# Antibody variants against a Bacillus DUF2513 domain-containing protein

The target is a DUF2513 domain-containing protein from Bacillus.

Target sequence: MKLNRDCMRDVLLTVEEEVGFKDRVSIQTLHTFSRLKEYKLVDIFYCVEKLTEAGFIKGITYKGGADVSELTFEGHEFIESIRDDDVWNKTKNELGKVGGATLPIIVELATSFLKTKLGLPV

Starting antibody Fv, numbered sequentially along each chain: VH: QVQLVQSGAEVKKPGSSVKVSCKASGGYSYADSISWVRQAPGQGLEYLGWIFPQIGGTKYNEKFKGRVTITADKSTSTAYMELSSLRSEDTAVYYCARLTLIFFKGRPYRAYWGQGTMVTVSS VL: DVVMTQSPLSLPVTLGQPASISCRSSQSLVRRNGINYLYWFQQRPGQSPRRLIYKASNRDSGVPDRFSGSGSGTDFTLKISRVEAEDVGVYYCMQGIKAPRTFGQGTKLEIK

This is the structural model for those sequences.
């Protein structure tokens, strides 16, 4: 199953915006939020699994679903690179050239484009 | 194992230019940056700028704006630093450094430096 | 530019004794994410610089545990718990919060 890149970004943004300190939110509840309501639940579930594996969100997978509690420290770092629409569009355009999108490649590209845009130290 | 190999020492006259190369074994990832730092004899370290070779993004130290150009050739995994309008104050060892700044779960966070290139500017 | 100030600039130490190097920045090196963008480098005589500590307190791969970094905001410290002969060299702090990256003046560590 392919990672839906826009869904992945929207999951991160939704967790930041809607999941409070010490809260836990199911993927069914995530699906009701404005950023996520137009995606298929299976795409949201897959994104939650991959982001949890990567260590960007705290998630618990069980039969029939998953829960999400918060962004990790690493998740807060990463979300800054994908929040900017210009950086995100450049990342997606570069991914099209390489014919695939794994989460490590998305992270690497988005971070590189953000640091270039802002002139940040590397 | 990734290594950075720089071009050899150069002696230049004031007003000329120098172009130092830095070859990275093993190619570049998208997170790789090549930074350039110099050290005048008996002095500390001074940052010149950086490039992300895969996307071409650069940033220069404003002190050197207009005199320094950093480029990369992805096909040879070689970065270049060119410094123009050389002065005696530009006499230094020039280092490239490869930094992998993105920590992804399970990936080691590493930094590698080239061996340095002595550039001597004398009349 | 962010000014990085090290002290002492010269540090003679008896073998086996601790060493401490201070680094102070003209601006805060911490961002909202809680990360301090402060790095420590070692340059042994005749060698290229080597990163020891990244993000104020994290040892790089292969760095002995006798090296430790601490501090936050504008004040940072590199400590060597027991100095060995191989520790001779110049130590630099560097900030990574604003371009251009800037280094402290260096601290020359010598064995008495």

Every structure and effect described here comes from computational prediction, not from measurement.

## Heavy-chain L99W/F103K

Two changes in CDR-H3, heavy-chain L99W/F103K, are together predicted to improve binding over the starting design. Heavy-chain L99 grazes target V122, while the tryptophan has no consistent partner in this model. Heavy-chain F103 makes no lasting contact, while the lysine just reaches target F56 and E74, where its charge may complement the glutamate.

Neighbouring residues adjust as well: heavy-chain L101, I102 and F104 gain packing against target P121, F78 and E108, respectively. Heavy-chain Y30 loses target V98, and heavy-chain W50 loses a hydrogen bond to the target L120 backbone. The loop may be better seated overall, but neither change can be credited alone. This mutant becomes the current lead.

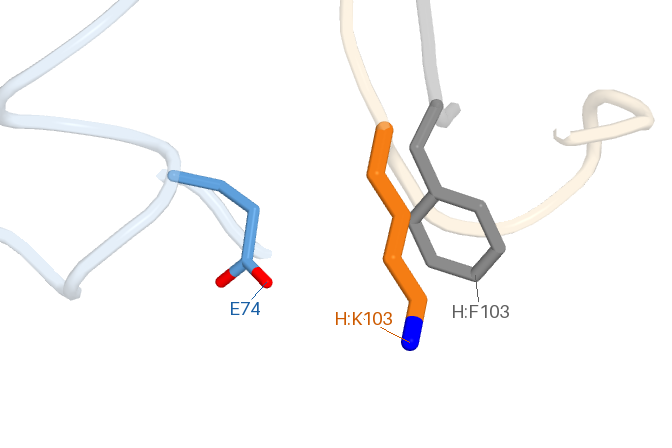
Heavy-chain F103K beside target E74, with the old side chain in gray, the new one in orange and the target in blue. The close-ups each come from a single predicted structure, whose polar contacts are dashed; a bond that most other predictions lack is treated as absent in the text.

## Light-chain R31W

Light-chain R31W, in CDR-L1, is predicted to weaken binding greatly. The arginine only brushes target L118 and L120, and the mutant cannot be placed reliably on the target. Nearby leucines might seem to invite an aromatic ring, but a rigid indole may not fit where a flexible arginine does. The light original contacts do not explain so large a loss. The current lead keeps its arginine.

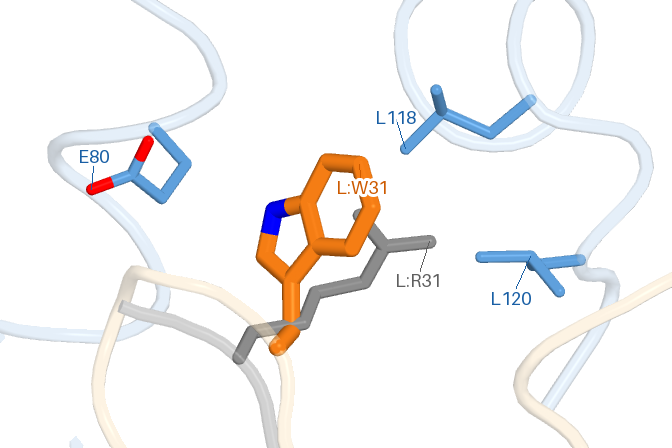
Light-chain R31W laid onto the current lead's pose, near target E80, L118 and L120.

## Heavy-chain Y30N

With heavy-chain Y30N, in CDR-H1, predicted affinity is much lower. The tyrosine lies against target I105, E108 and L109, with backbone hydrogen bonding to target E108 and S112. No dependable complex emerges for the mutant. A short, polar asparagine probably cannot cover this largely hydrophobic helix face as a ring does, and the change is dropped.

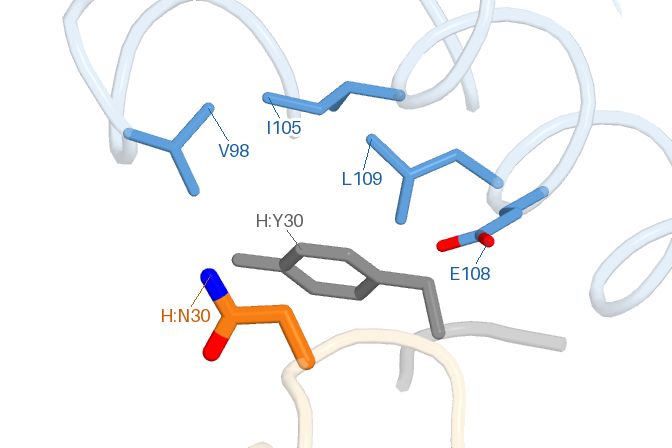
Heavy-chain Y30N superimposed on the current lead's pose, with target V98, I105, E108 and L109.

## Heavy-chain S29H/I55E

The modelled interaction gets far weaker with heavy-chain S29H/I55E. In the current lead, S29 of CDR-H1 skims target E108, and I55 of CDR-H2 rests on target S112 and F113. The mutant's binding geometry is uncertain. Putting a carboxylate beside a phenyl ring could sacrifice nonpolar packing and add a desolvation cost, though the histidine may also contribute. Neither change is kept.

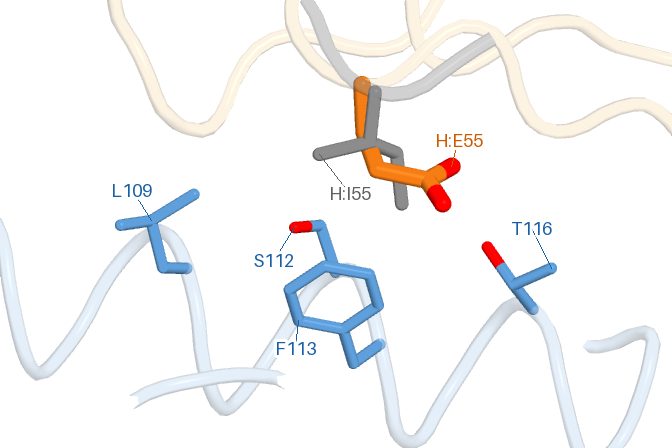
Heavy-chain I55E laid onto the current lead's pose, near target L109, S112, F113 and T116.

## Light-chain Y37E

Light-chain Y37E, in CDR-L1, is predicted to impair binding severely. The tyrosine makes marginal contact with target E77, K115 and V122, and the mutant has no trustworthy docked arrangement. Loss of the ring and repulsion from target E77 are both plausible causes. The current lead stands.

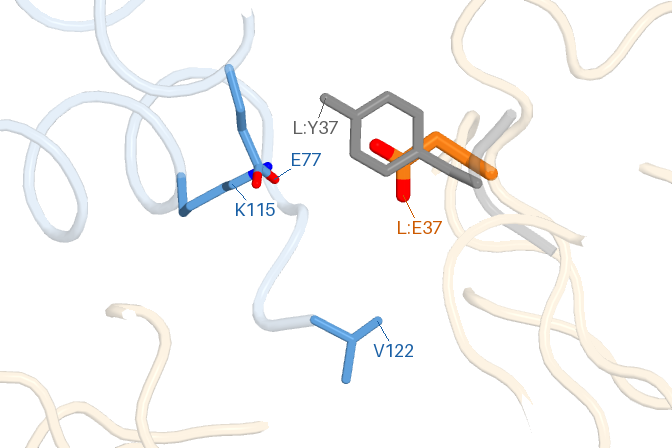
Light-chain Y37E overlaid on the current lead's pose, with target E77, K115 and V122.

## Heavy-chain K103R and light-chain R101Y

Predicted affinity is far lower when heavy-chain K103R accompanies light-chain R101Y. The CDR-H3 lysine lightly touches target F56 and E74, while the CDR-L3 arginine lies against target L120 and P121. How the mutant would sit is unresolved. Lysine to arginine preserves charge, so the bulky tyrosine ring is the likelier cause, but the pair does not separate the two effects. Both changes are discarded.

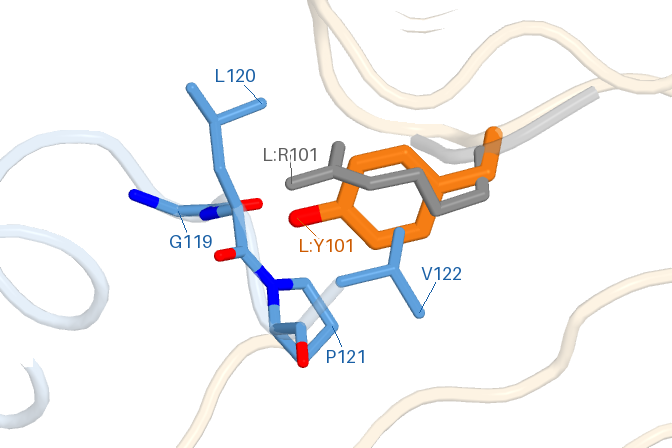
Light-chain R101Y laid onto the current lead's pose, beside target G119, L120, P121 and V122.

## Heavy-chain F104M

Heavy-chain F104M, in CDR-H3, is predicted to strengthen binding greatly. Both side chains contact target F56, P104, V107 and E108, so new partners do not explain the gain. Methionine is hydrophobic but flexible, and may follow this surface more closely than a flat ring can. The mutant becomes the current lead.

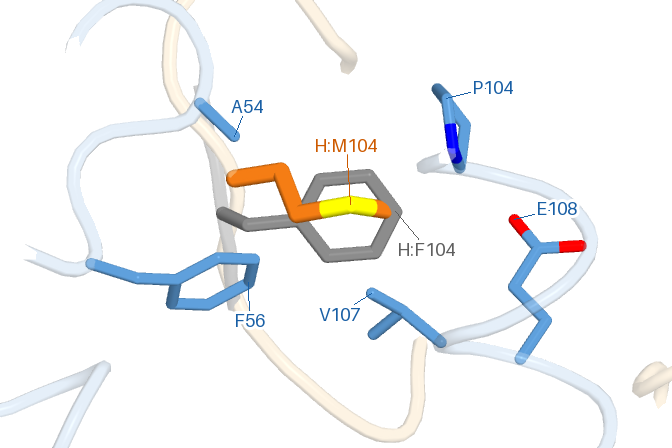
Heavy-chain F104M among target A54, F56, P104, V107 and E108.

## Heavy-chain A31S and light-chain N33S

Combining heavy-chain A31S with light-chain N33S makes the modelled interaction weaker. In CDR-H1, serine meets target E108 just as alanine does, adding a hydroxyl without gaining a hydrogen bond to the target. In CDR-L1, asparagine grazes target H76 and E77, whereas the shorter serine reaches only H76. These small differences do not identify the cause, and neither change is carried forward.

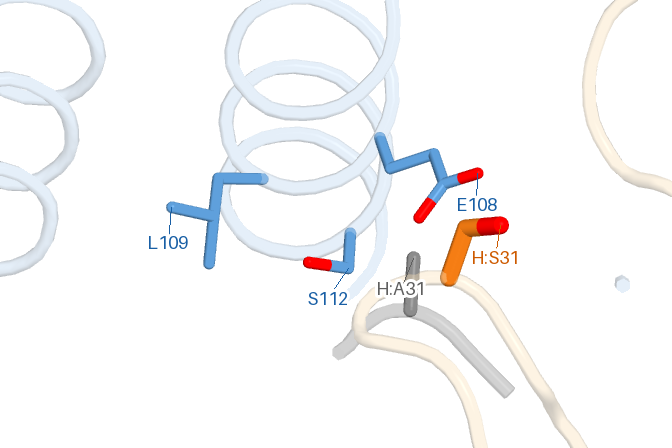
Heavy-chain A31S next to target E108, L109 and S112.

## Light-chain R101L

With light-chain R101L, in CDR-L3, predicted affinity is much higher. In the current lead, the arginine contacts target P121 and V122 and hydrogen-bonds to the V122 backbone. Leucine gives up that bond but keeps both packing partners, and heavy-chain framework residue Y47 now meets target P121 too.

A compact aliphatic group probably suits these nonpolar residues better than a long, charged one. Shape may also matter, given the earlier loss in the pair containing tyrosine here. The leucine mutant becomes the current lead.

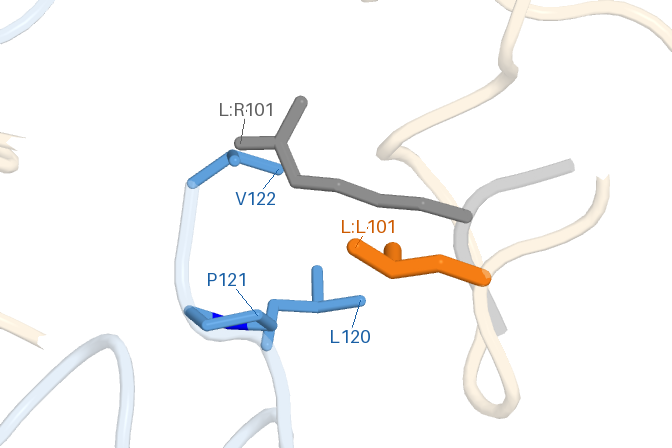
Light-chain R101L beside target L120, P121 and V122.

## Heavy-chain M104F/K105W

Heavy-chain M104F/K105W, in CDR-H3, is predicted to weaken binding. The restored phenylalanine keeps target P104 but lacks methionine's contacts with target F56, V107 and E108. The tryptophan touches target A54 and P104, giving up lysine's contact with target G55 and the backbone-to-backbone hydrogen bond with A54.

Heavy-chain F52, L101 and I102 also lose target T116, S112 and F56, respectively. The result agrees with the earlier preference for methionine, although adjacent bulky rings may additionally displace the loop. The current lead is unchanged.

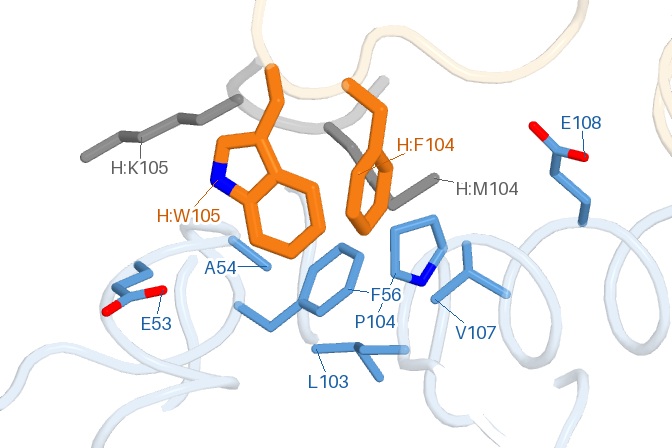
Heavy-chain M104F/K105W with target E53, A54, F56, P104, V107 and E108.

## Light-chain Y39E

The modelled interaction gets much weaker with light-chain Y39E, in CDR-L1. The tyrosine sits against target V122, whereas glutamate finds no stable contact. Heavy-chain F52, L101 and I102 again lose target T116, S112 and F56. This suggests that the ring both covers the nonpolar valine and helps position the heavy-chain loops. The tyrosine stays.

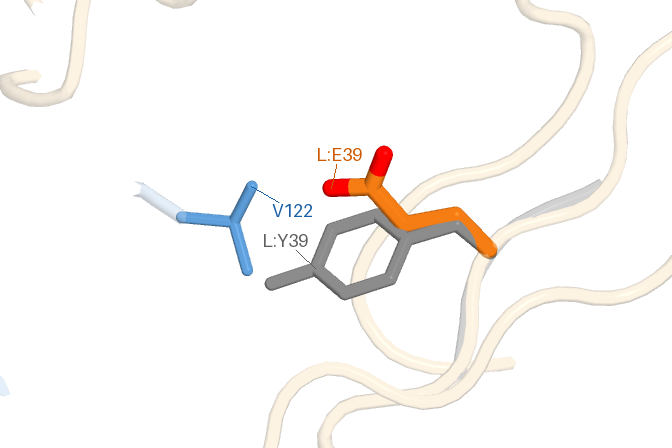
Light-chain Y39E near target V122.

## Heavy-chain W50F

Heavy-chain W50F, in CDR-H2, leaves predicted affinity essentially unchanged. Phenylalanine preserves packing against target G119, L120 and P121 but cannot donate the indole's hydrogen bond to the G119 backbone. Light-chain N33 gains a hydrogen bond to the target H76 backbone, and target V122 trades contact with light-chain L101 for light-chain M94. The lost bond seems either dispensable or compensated. The current lead retains tryptophan.

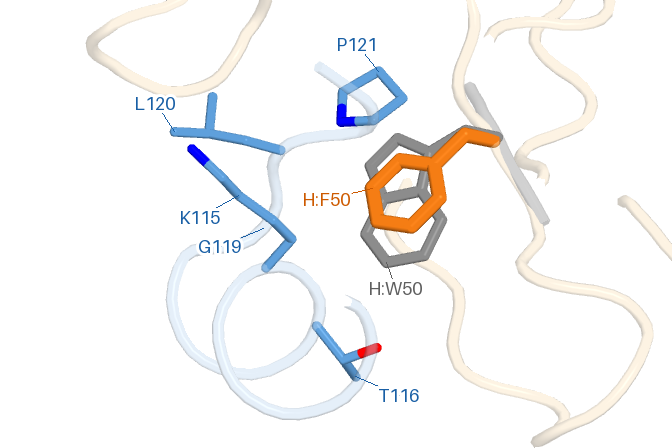
Heavy-chain W50F with target K115, T116, G119, L120 and P121.

## Heavy-chain I102N

Heavy-chain I102N, in CDR-H3, is predicted to impair binding. Isoleucine spans target F56, F78, V107 and T111. Asparagine keeps the latter two and hydrogen-bonds to T111, but loses both aromatic partners. Heavy-chain M104 also loses target E108, while light-chain M94 gains target V122. The new polar bond apparently does not repay the lost hydrophobic packing, and the change is not kept.

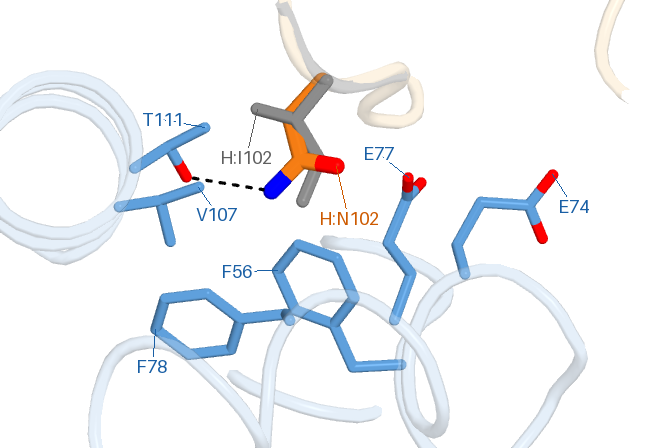
Heavy-chain I102N among target F56, E74, E77, F78, V107 and T111.

## Heavy-chain W50M/I102M

Predicted affinity is lower for heavy-chain W50M/I102M. Heavy-chain M50 retains target G119 and P121 but loses target L120 and the hydrogen bond to G119. Heavy-chain M102 holds target V107 and T111 but, like asparagine, misses F56 and F78.

Heavy-chain K105 also lets go of target A54 and G55, while light-chain M94 and A99 pick up target V122 and G119. Hydrophobicity without the matching shape seems insufficient, though the loss cannot be assigned to either methionine. Both are set aside.

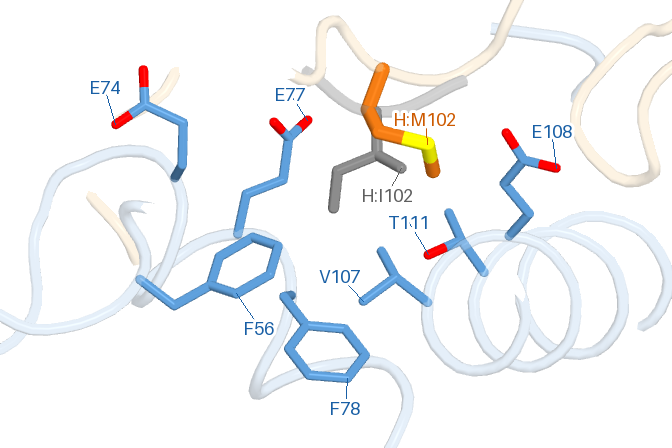
Heavy-chain I102M with target F56, F78, V107, T111 and nearby glutamates.

## The resulting design and what the target favors

The best design carries heavy-chain L99W/F103K/F104M and light-chain R101L. Its interface is confidently modelled, and its predicted affinity is far higher than that of the starting design.

Final sequence: VH: QVQLVQSGAEVKKPGSSVKVSCKASGGYSYADSISWVRQAPGQGLEYLGWIFPQIGGTKYNEKFKGRVTITADKSTSTAYMELSSLRSEDTAVYYCARWTLIKMKGRPYRAYWGQGTMVTVSS VL: DVVMTQSPLSLPVTLGQPASISCRSSQSLVRRNGINYLYWFQQRPGQSPRRLIYKASNRDSGVPDRFSGSGSGTDFTLKISRVEAEDVGVYYCMQGIKAPLTFGQGTKLEIK

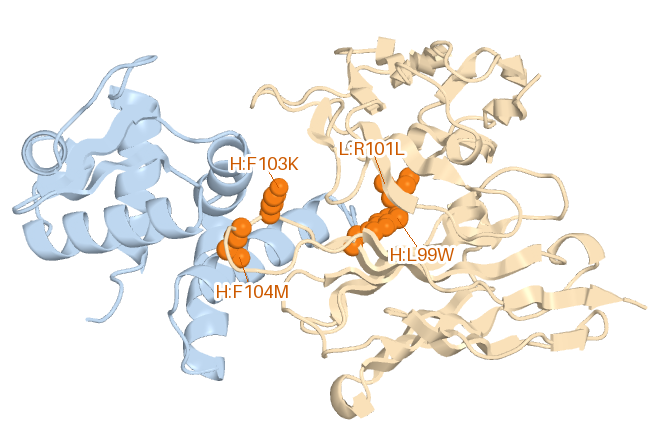
The whole final complex, with the target in pale blue, the antibody in pale orange and side chains that differ from the start as orange spheres.

The predictions favor a nonpolar enclosure for the target's G119 to V122 loop. Light-chain L101 and Y39 supply aliphatic and aromatic surface there, and heavy-chain position 50 accepts tryptophan or phenylalanine. Heavy-chain W99, introduced only together with K103, also contacts target P121 and V122 in the final complex, as does heavy-chain L101.

On the patch formed by target F56, F78, P104 and V107, the models prefer branched heavy-chain I102 and flexible M104, with the adjoining K105 backbone bonded to target A54. Along the target helix from I105 to F113, they favor aromatic heavy-chain Y30 and, on the evidence of paired changes, small A31 and aliphatic I55. Polar contacts complete the site: heavy-chain R107 forms a salt bridge with target E108, while light-chain K55 and Y37 engage target E77.

The predictions argue against glutamate in place of light-chain Y37 or Y39, asparagine at heavy-chain 30 or 102, and tryptophan at light-chain 31. Where an extra hydrogen bond competes with well-fitted nonpolar packing, they favor the packing.